Engineer: Which surface of the target does the binder cover? The target is an ArsR/SmtB family transcription factor from Pelagibacterium, possibly a single domain of it, and the design is a 76-residue minibinder.

Target sequence: MTAAGAIEARPPSIATEAQSLVFTALSDATRRAIIERLASNGPMTVGRLSEPFAVSAPAISRHLRVLEMAGLVTRSVDRQWRICTLELDNLKAARAWLDRVVHTGT

Starting design: MDIFDILINKYKKEKSKKSLEEIVRAMAAQPDMDGDGVIRHVKKVVKGNRKEIKKLLKKYFPDWTEEQIDEVMSRV

A model of the two together, with the target as the first chain:
């Protein structure tokens, strides 16, 4: 049996830069509310999405940019409509990391 | 204190073409303004103003076709 065949146990997961962006994006109450609204309603225009939030239009745009940089939202333009769509892959990856930590601690 | 609350209240006091234009220009200046955003603000000032608002939307949203503007106006 050769020592070269041994693989050391993988260390506990360390947040990647992309994963750090996800948790930073989730730290804000308005951004969490935006995510919840998209999850409940599916794709929405920026105008409709932003309606219930008591923040300025530039502030909504900055929130959407943070969410987009974290890969949690995509924006597309359909003529006069700007559509926001929730992207689940990075949320699922964050959930999987949390699940691993919880299971290891049991 | 939303800029649109201020500008719409100014229009309601003055009821002038200039104050109406300030609203439309401010919408066009917002980075993610779209048709539903326009509908929301225009609904508050549309009565008696449809022709002037359509003219202003053509001026400040030049990338929108007349059909796209008409679709927005049909919902206000």
């Amino acid at each position: 049996m050769t020592a070269a065949g041994a693989i050391e146990a993988r260390p506990p997961s360390i947040a990647t830069e992309a994963q750090s962006l996800v948790f930073t994006a989730l730290s804000d109450a308005t951004r969490r509310a935006i995510i919840e609204r998209l999850a409940s309603n599916g794709p929405m225009t920026v105008g409709r999405l932003s309606e219930p939030f008591a923040v300025s239009a530039p502030a909504i745009s900055r929130h959407l940019r943070v969410l987009e940089m974290a890969g949690l939202v995509t924006r597309s333009v359909d003529r006069q409509w700007r559509i926001c769509t929730l992207e689940l892959d990075n949320l699922k990856a964050a959930r999987a990391w949390l699940d691993r930590v919880v299971h290891t601690g049991t | 204190m939303d800029i649109f609350d201020i500008l719409i209240n100014k229009y309601k006091k003055e009821k002038s073409k200039k104050s109406l234009e300030e609203i439309v220009r401010a919408m066009a200046a917002q980075p993610d303004m779209d048709g539903d955003g326009v509908i929301r603000h225009v609904k508050k000032v549309v009565k008696g103003n449809r022709k002037e608002i359509k003219k202003l939307l053509k001026k400040y949203f030049p990338d929108w076709t007349e059909e796209q503007i008409d679709e927005v106006m049909s919902r206000v």

Analyst: It covers helical residues around target G47 and S61, together with strand and loop residues including target R75 and R79 through R82. Every structure and outcome here is computed rather than measured. Each variant is made from, and compared with, the best design so far, called the reference.

Engineer: Does G35->Y, in binder helix 3, lose or gain affinity?

Analyst: It is predicted to lose a great deal. G35 makes a backbone-to-backbone hydrogen bond with target Q80, and the tyrosine variant has no reliable placement. So close an approach probably leaves no room for a ring.

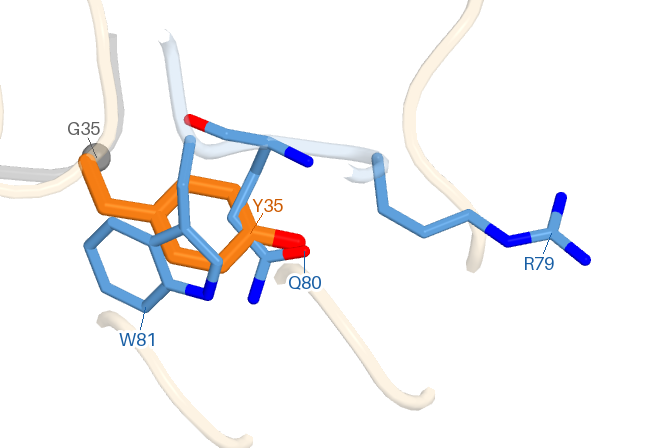
G35->Y laid onto the reference pose, with the old residue gray, the new one orange, and target R79, Q80 and W81 blue. The close-ups each come from a single predicted structure, whose polar contacts are dashed; only those that persist from model to model count as bonds in the text.

Engineer: How do the loop mutations M33->E and W64->S together affect complex formation?

Analyst: It is predicted to be strongly disfavored. M33 only grazes target R82, while W64 rests against target Q80; the variant finds no convincing fit. Losing the large ring may matter, but the effects cannot be separated.

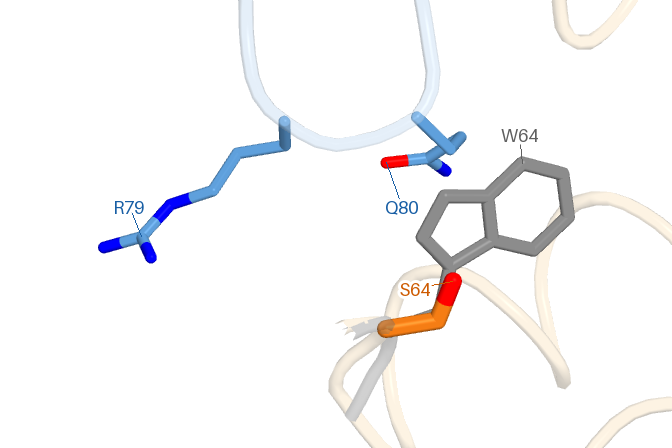
W64->S laid onto the reference pose, beside target R79 and Q80.

Engineer: What follows from P31->Y, in the loop before helix 3?

Analyst: Decline, predicted to be steep. P31 sits against target S61, and with tyrosine the arrangement becomes uncertain. Proline's compact, rigid ring may help shape this loop.

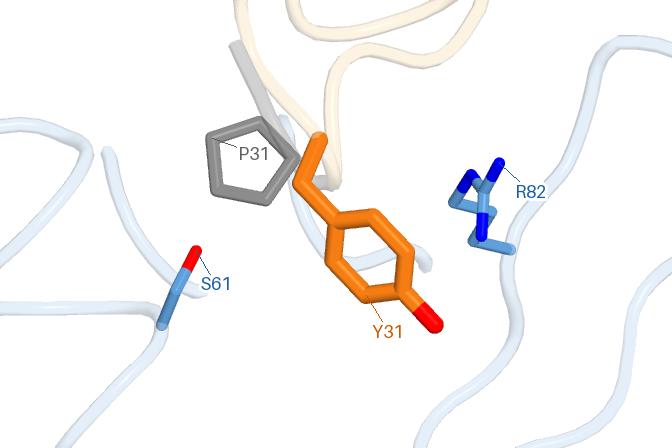
P31->Y with target S61 and R82.

Engineer: Would the binder bind better or worse after D32->Y, in the same loop?

Analyst: Worse, by prediction. D32 touches target V46, hydrogen bonds to S61 and forms salt bridges with target R75 and R82. Tyrosine lies against target V46, S61 and R75 and hydrogen bonds to E68, while binder M33 gains a backbone hydrogen bond to target R82. These apparently do not repay the lost charge pairing.

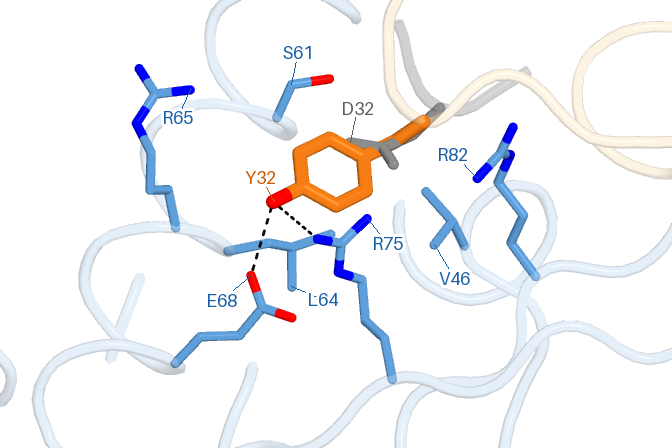
D32->Y among target V46, S61, E68, R75 and R82.

Engineer: Is affinity gained or lost with W64->F alone?

Analyst: Much is predicted to be lost. Tryptophan's contact with target Q80 gives way to a complex that cannot be modelled confidently. An aromatic ring alone seems insufficient, so the size or shape of the indole may count.

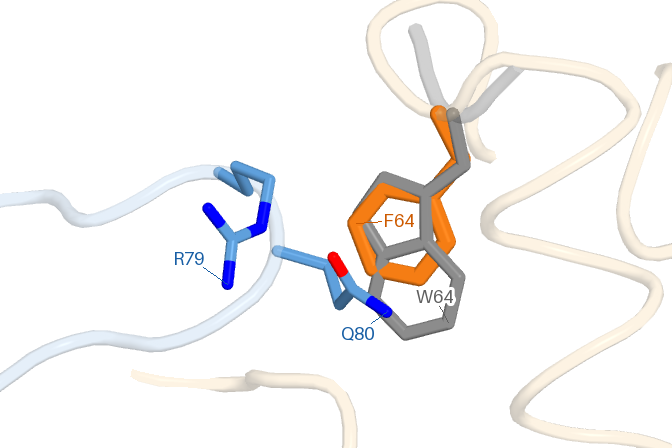
W64->F near target R79 and Q80.

Engineer: What do Q68->Y and R75->K, both in binder helix 5, do to complex formation?

Analyst: They are expected to disfavor it sharply. Q68 lies against target R79 and Q80, with a backbone hydrogen bond to Q80, whereas binder R75 merely brushes target W81. The variant has no dependable placement. Crowding by tyrosine is plausible, though neither mutation is isolated.

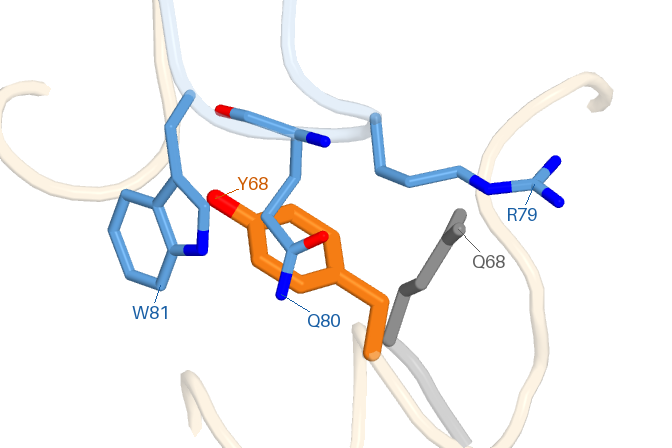
Q68->Y laid onto the reference pose, by target R79, Q80 and W81.

Engineer: Briefly, what is the consequence of D32->R in the loop with D36->T in helix 3?

Analyst: A large predicted decline. D32 pairs with target arginines, while D36 hydrogen bonds to target T45 and nestles against T45, G47, R48 and W81. No clear binding arrangement remains. Removing both acids and adding a positive charge probably suits this arginine-rich surface poorly.

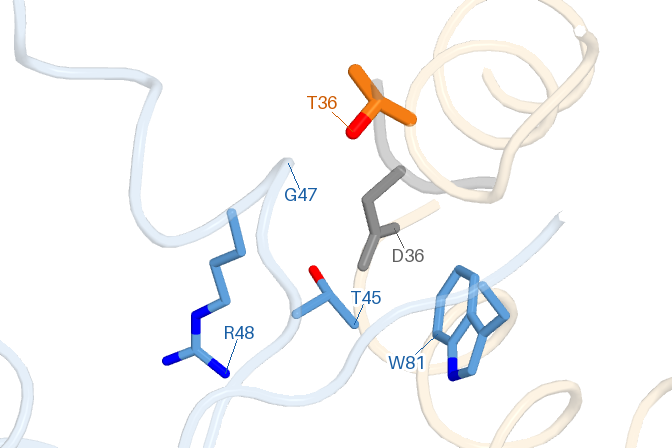
D36->T with target T45, G47, R48 and W81.

Engineer: Is binding better or worse with just D36->K?

Analyst: Far worse, in the prediction. Aspartate accepts a hydrogen bond from target T45, which a charged lysine side chain cannot do, and the variant's position is unresolved. Repulsion from target R48 may contribute.

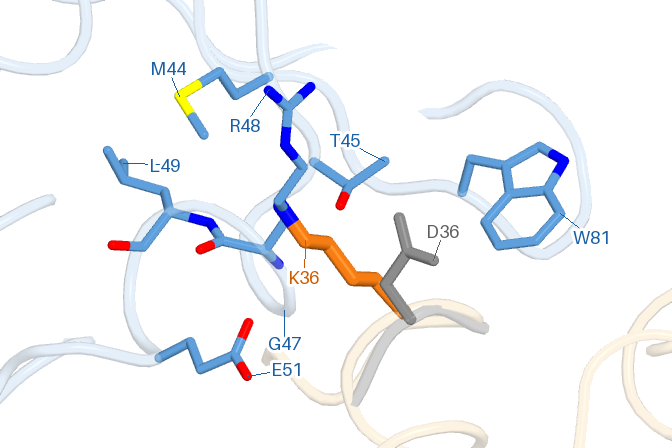
D36->K laid onto the reference pose, near target T45, G47, R48, E51 and W81.

Engineer: Does the loop mutation D34->L raise or lower affinity?

Analyst: It lowers predicted affinity greatly. D34 hydrogen bonds to the backbone of target V46, G47 and R82 and leans on W81 and R82. Leucine's side chain cannot make such bonds, which likely explains why no trustworthy complex emerges.

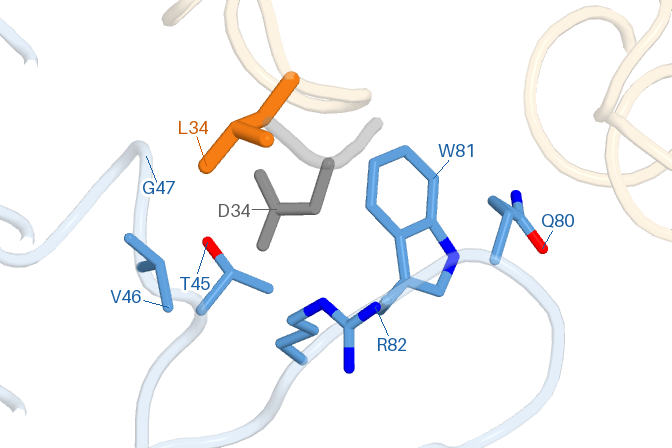
D34->L among target V46, G47, W81 and R82.

Engineer: How does complex formation respond to M1->P at the N-terminus plus V72->I in helix 5?

Analyst: It is predicted to be favored, and this variant becomes the reference. Position 1 has no lasting target contact either way. V72 hardly reaches target Q80 and W81, while the larger isoleucine settles against Q80. That added packing may be the reason, but the credit cannot be divided.

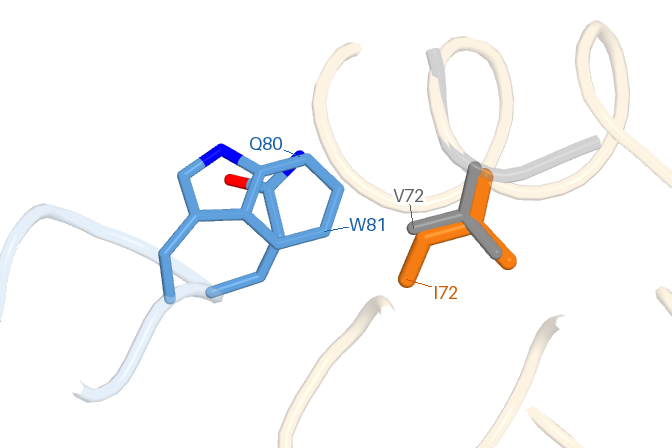
V72->I beside target Q80 and W81.

Engineer: What verdict describes the effect of H41->Q, in helix 3?

Analyst: Improvement, as computed, so Q41 joins P1 and I72 in the reference. Neither histidine nor glutamine touches the target consistently, and the contacts do not explain the gain.

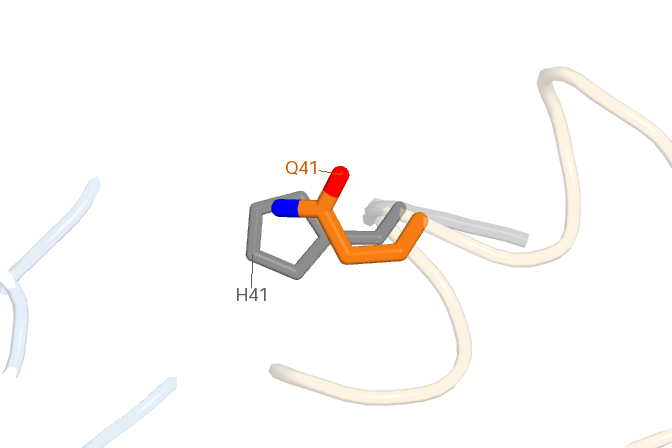
H41->Q, with no target residue close enough to draw.

Engineer: Would Q30->I with D32->E, in the loop before helix 3, bind better or worse?

Analyst: Much worse is the expectation. Both versions of position 30 touch target A57. In this reference, D32 contacts target V46, hydrogen bonds to S61 and pairs with target R75. Glutamate keeps the salt bridge and touches S61, but loses the hydrogen bond and the V46 contact, although binder P31 gains a backbone hydrogen bond to target R82. Length may matter alongside charge, though I30 could also contribute.

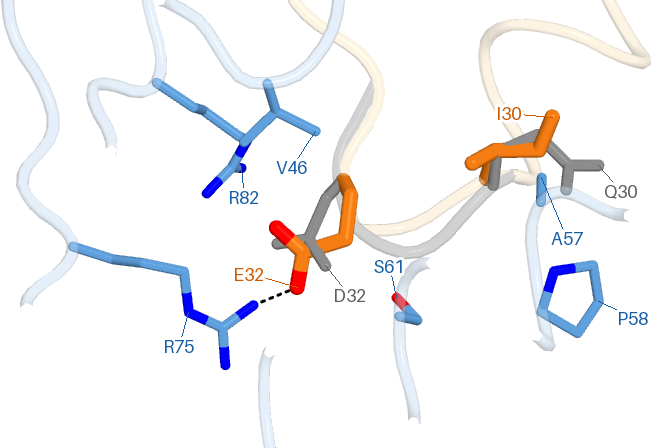
D32->E and Q30->I with target V46, A57, S61, R75 and R82.

Engineer: Does W64->Y in the loop, with Q68->E in helix 5, lose or gain affinity?

Analyst: It is predicted to lose heavily. Y64 still meets target Q80, and binder E68 still meets R79 and Q80, but its backbone hydrogen bond to Q80 is gone. Binder D32 also stops packing against target V46, as does binder E71 against W81. Together, these similar-looking replacements seem to loosen the wider fit.

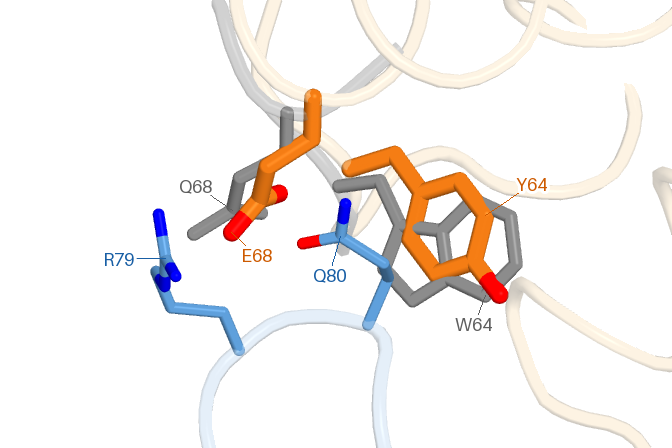
Q68->E and W64->Y beside target R79 and Q80.

Engineer: What does the loop mutation Q30->A do to complex formation?

Analyst: It is predicted to favor it, and A30 is carried forward. Glutamine rests on target A57, which alanine scarcely reaches. That contact seems dispensable, but why trimming it helps is not evident.

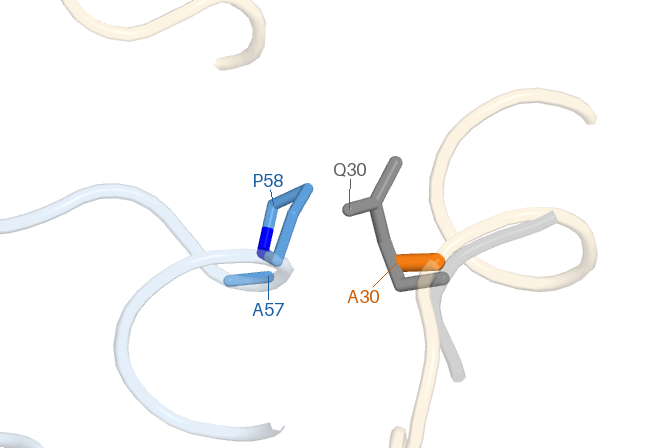
Q30->A near target A57 and P58.

Engineer: How would you sum up E71->K, in helix 5?

Analyst: A severe predicted decline. E71 hydrogen bonds to target Q80 and lies against W81; with lysine, the binder cannot be placed with confidence. The likely costs are a lost hydrogen bond acceptor and positive charge near a basic stretch of the target.

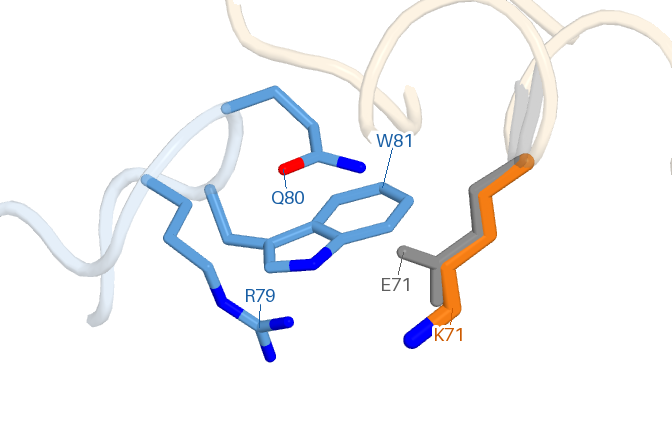
E71->K laid onto the reference pose, by target R79, Q80 and W81.

Engineer: Better or worse after D36->Y, in helix 3?

Analyst: Far worse, as modelled. Tyrosine retains only the contact with target G47, giving up the T45 hydrogen bond and the packing against T45, R48 and W81. Binder P31 also loses contact with target P58, and binder D32 its salt bridge to target R82. As with lysine, the site appears to prefer a short acid.

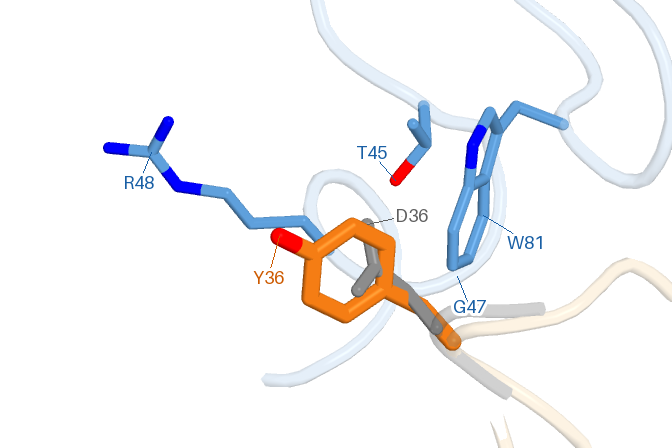
D36->Y with target T45, G47, R48 and W81.

Engineer: Does affinity rise or fall with G35->A, in the same helix?

Analyst: Predicted affinity falls steeply. Alanine keeps the backbone hydrogen bond with target Q80 and adds contacts with Q80 and W81, but binder I72 loses its packing against Q80. Taken with the tyrosine result, this suggests that even a methyl group disturbs the close fit.

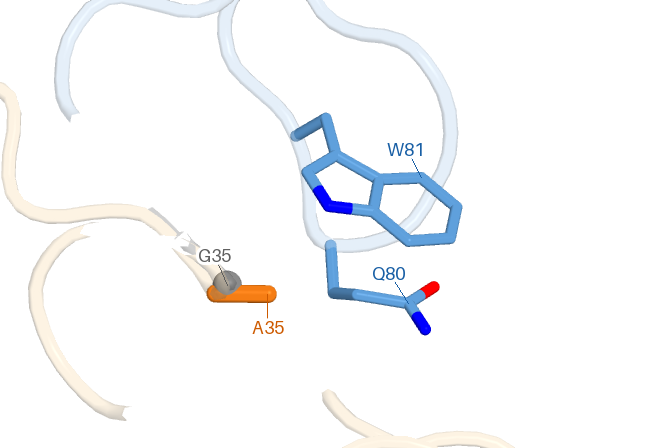
G35->A beside target Q80 and W81.

Engineer: Which design is best overall?

Analyst: The one carrying M1->P, Q30->A, H41->Q and V72->I. It is predicted to bind far better than the starting design, and its interface is modelled confidently.

Final design: PDIFDILINKYKKEKSKKSLEEIVRAMAAAPDMDGDGVIRQVKKVVKGNRKEIKKLLKKYFPDWTEEQIDEIMSRV

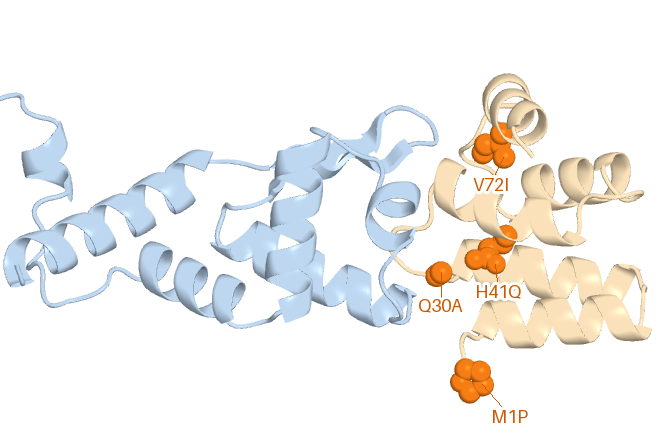
The whole final complex, with the target pale blue, the binder pale orange and side chains that differ from the start as orange spheres.

Engineer: What does this target want from a binder?

Analyst: The predictions favor short acids at binder positions 32, 34 and 36: D32 for target S61, R75 and R82, D34 for the target backbone, and D36 for target T45. They also favor a rigid P31 against target P58 and S61, and glycine at 35, where the backbones meet.

Around target Q80 and W81, they favor the binder's large W64 ring, polar Q68 and acidic E71, with hydrophobic I72 possibly adding support. Binder I39 and R75 also touch target W81, and binder R40 reaches target G47 and E51, but no variant isolates their roles. A small alanine suits position 30.

The predictions argue against replacing the interface acids with positive, bulky or hydrophobic residues, adding a side chain at 35, or shrinking W64. Neither a conservative swap nor an extra contact guarantees better predicted binding.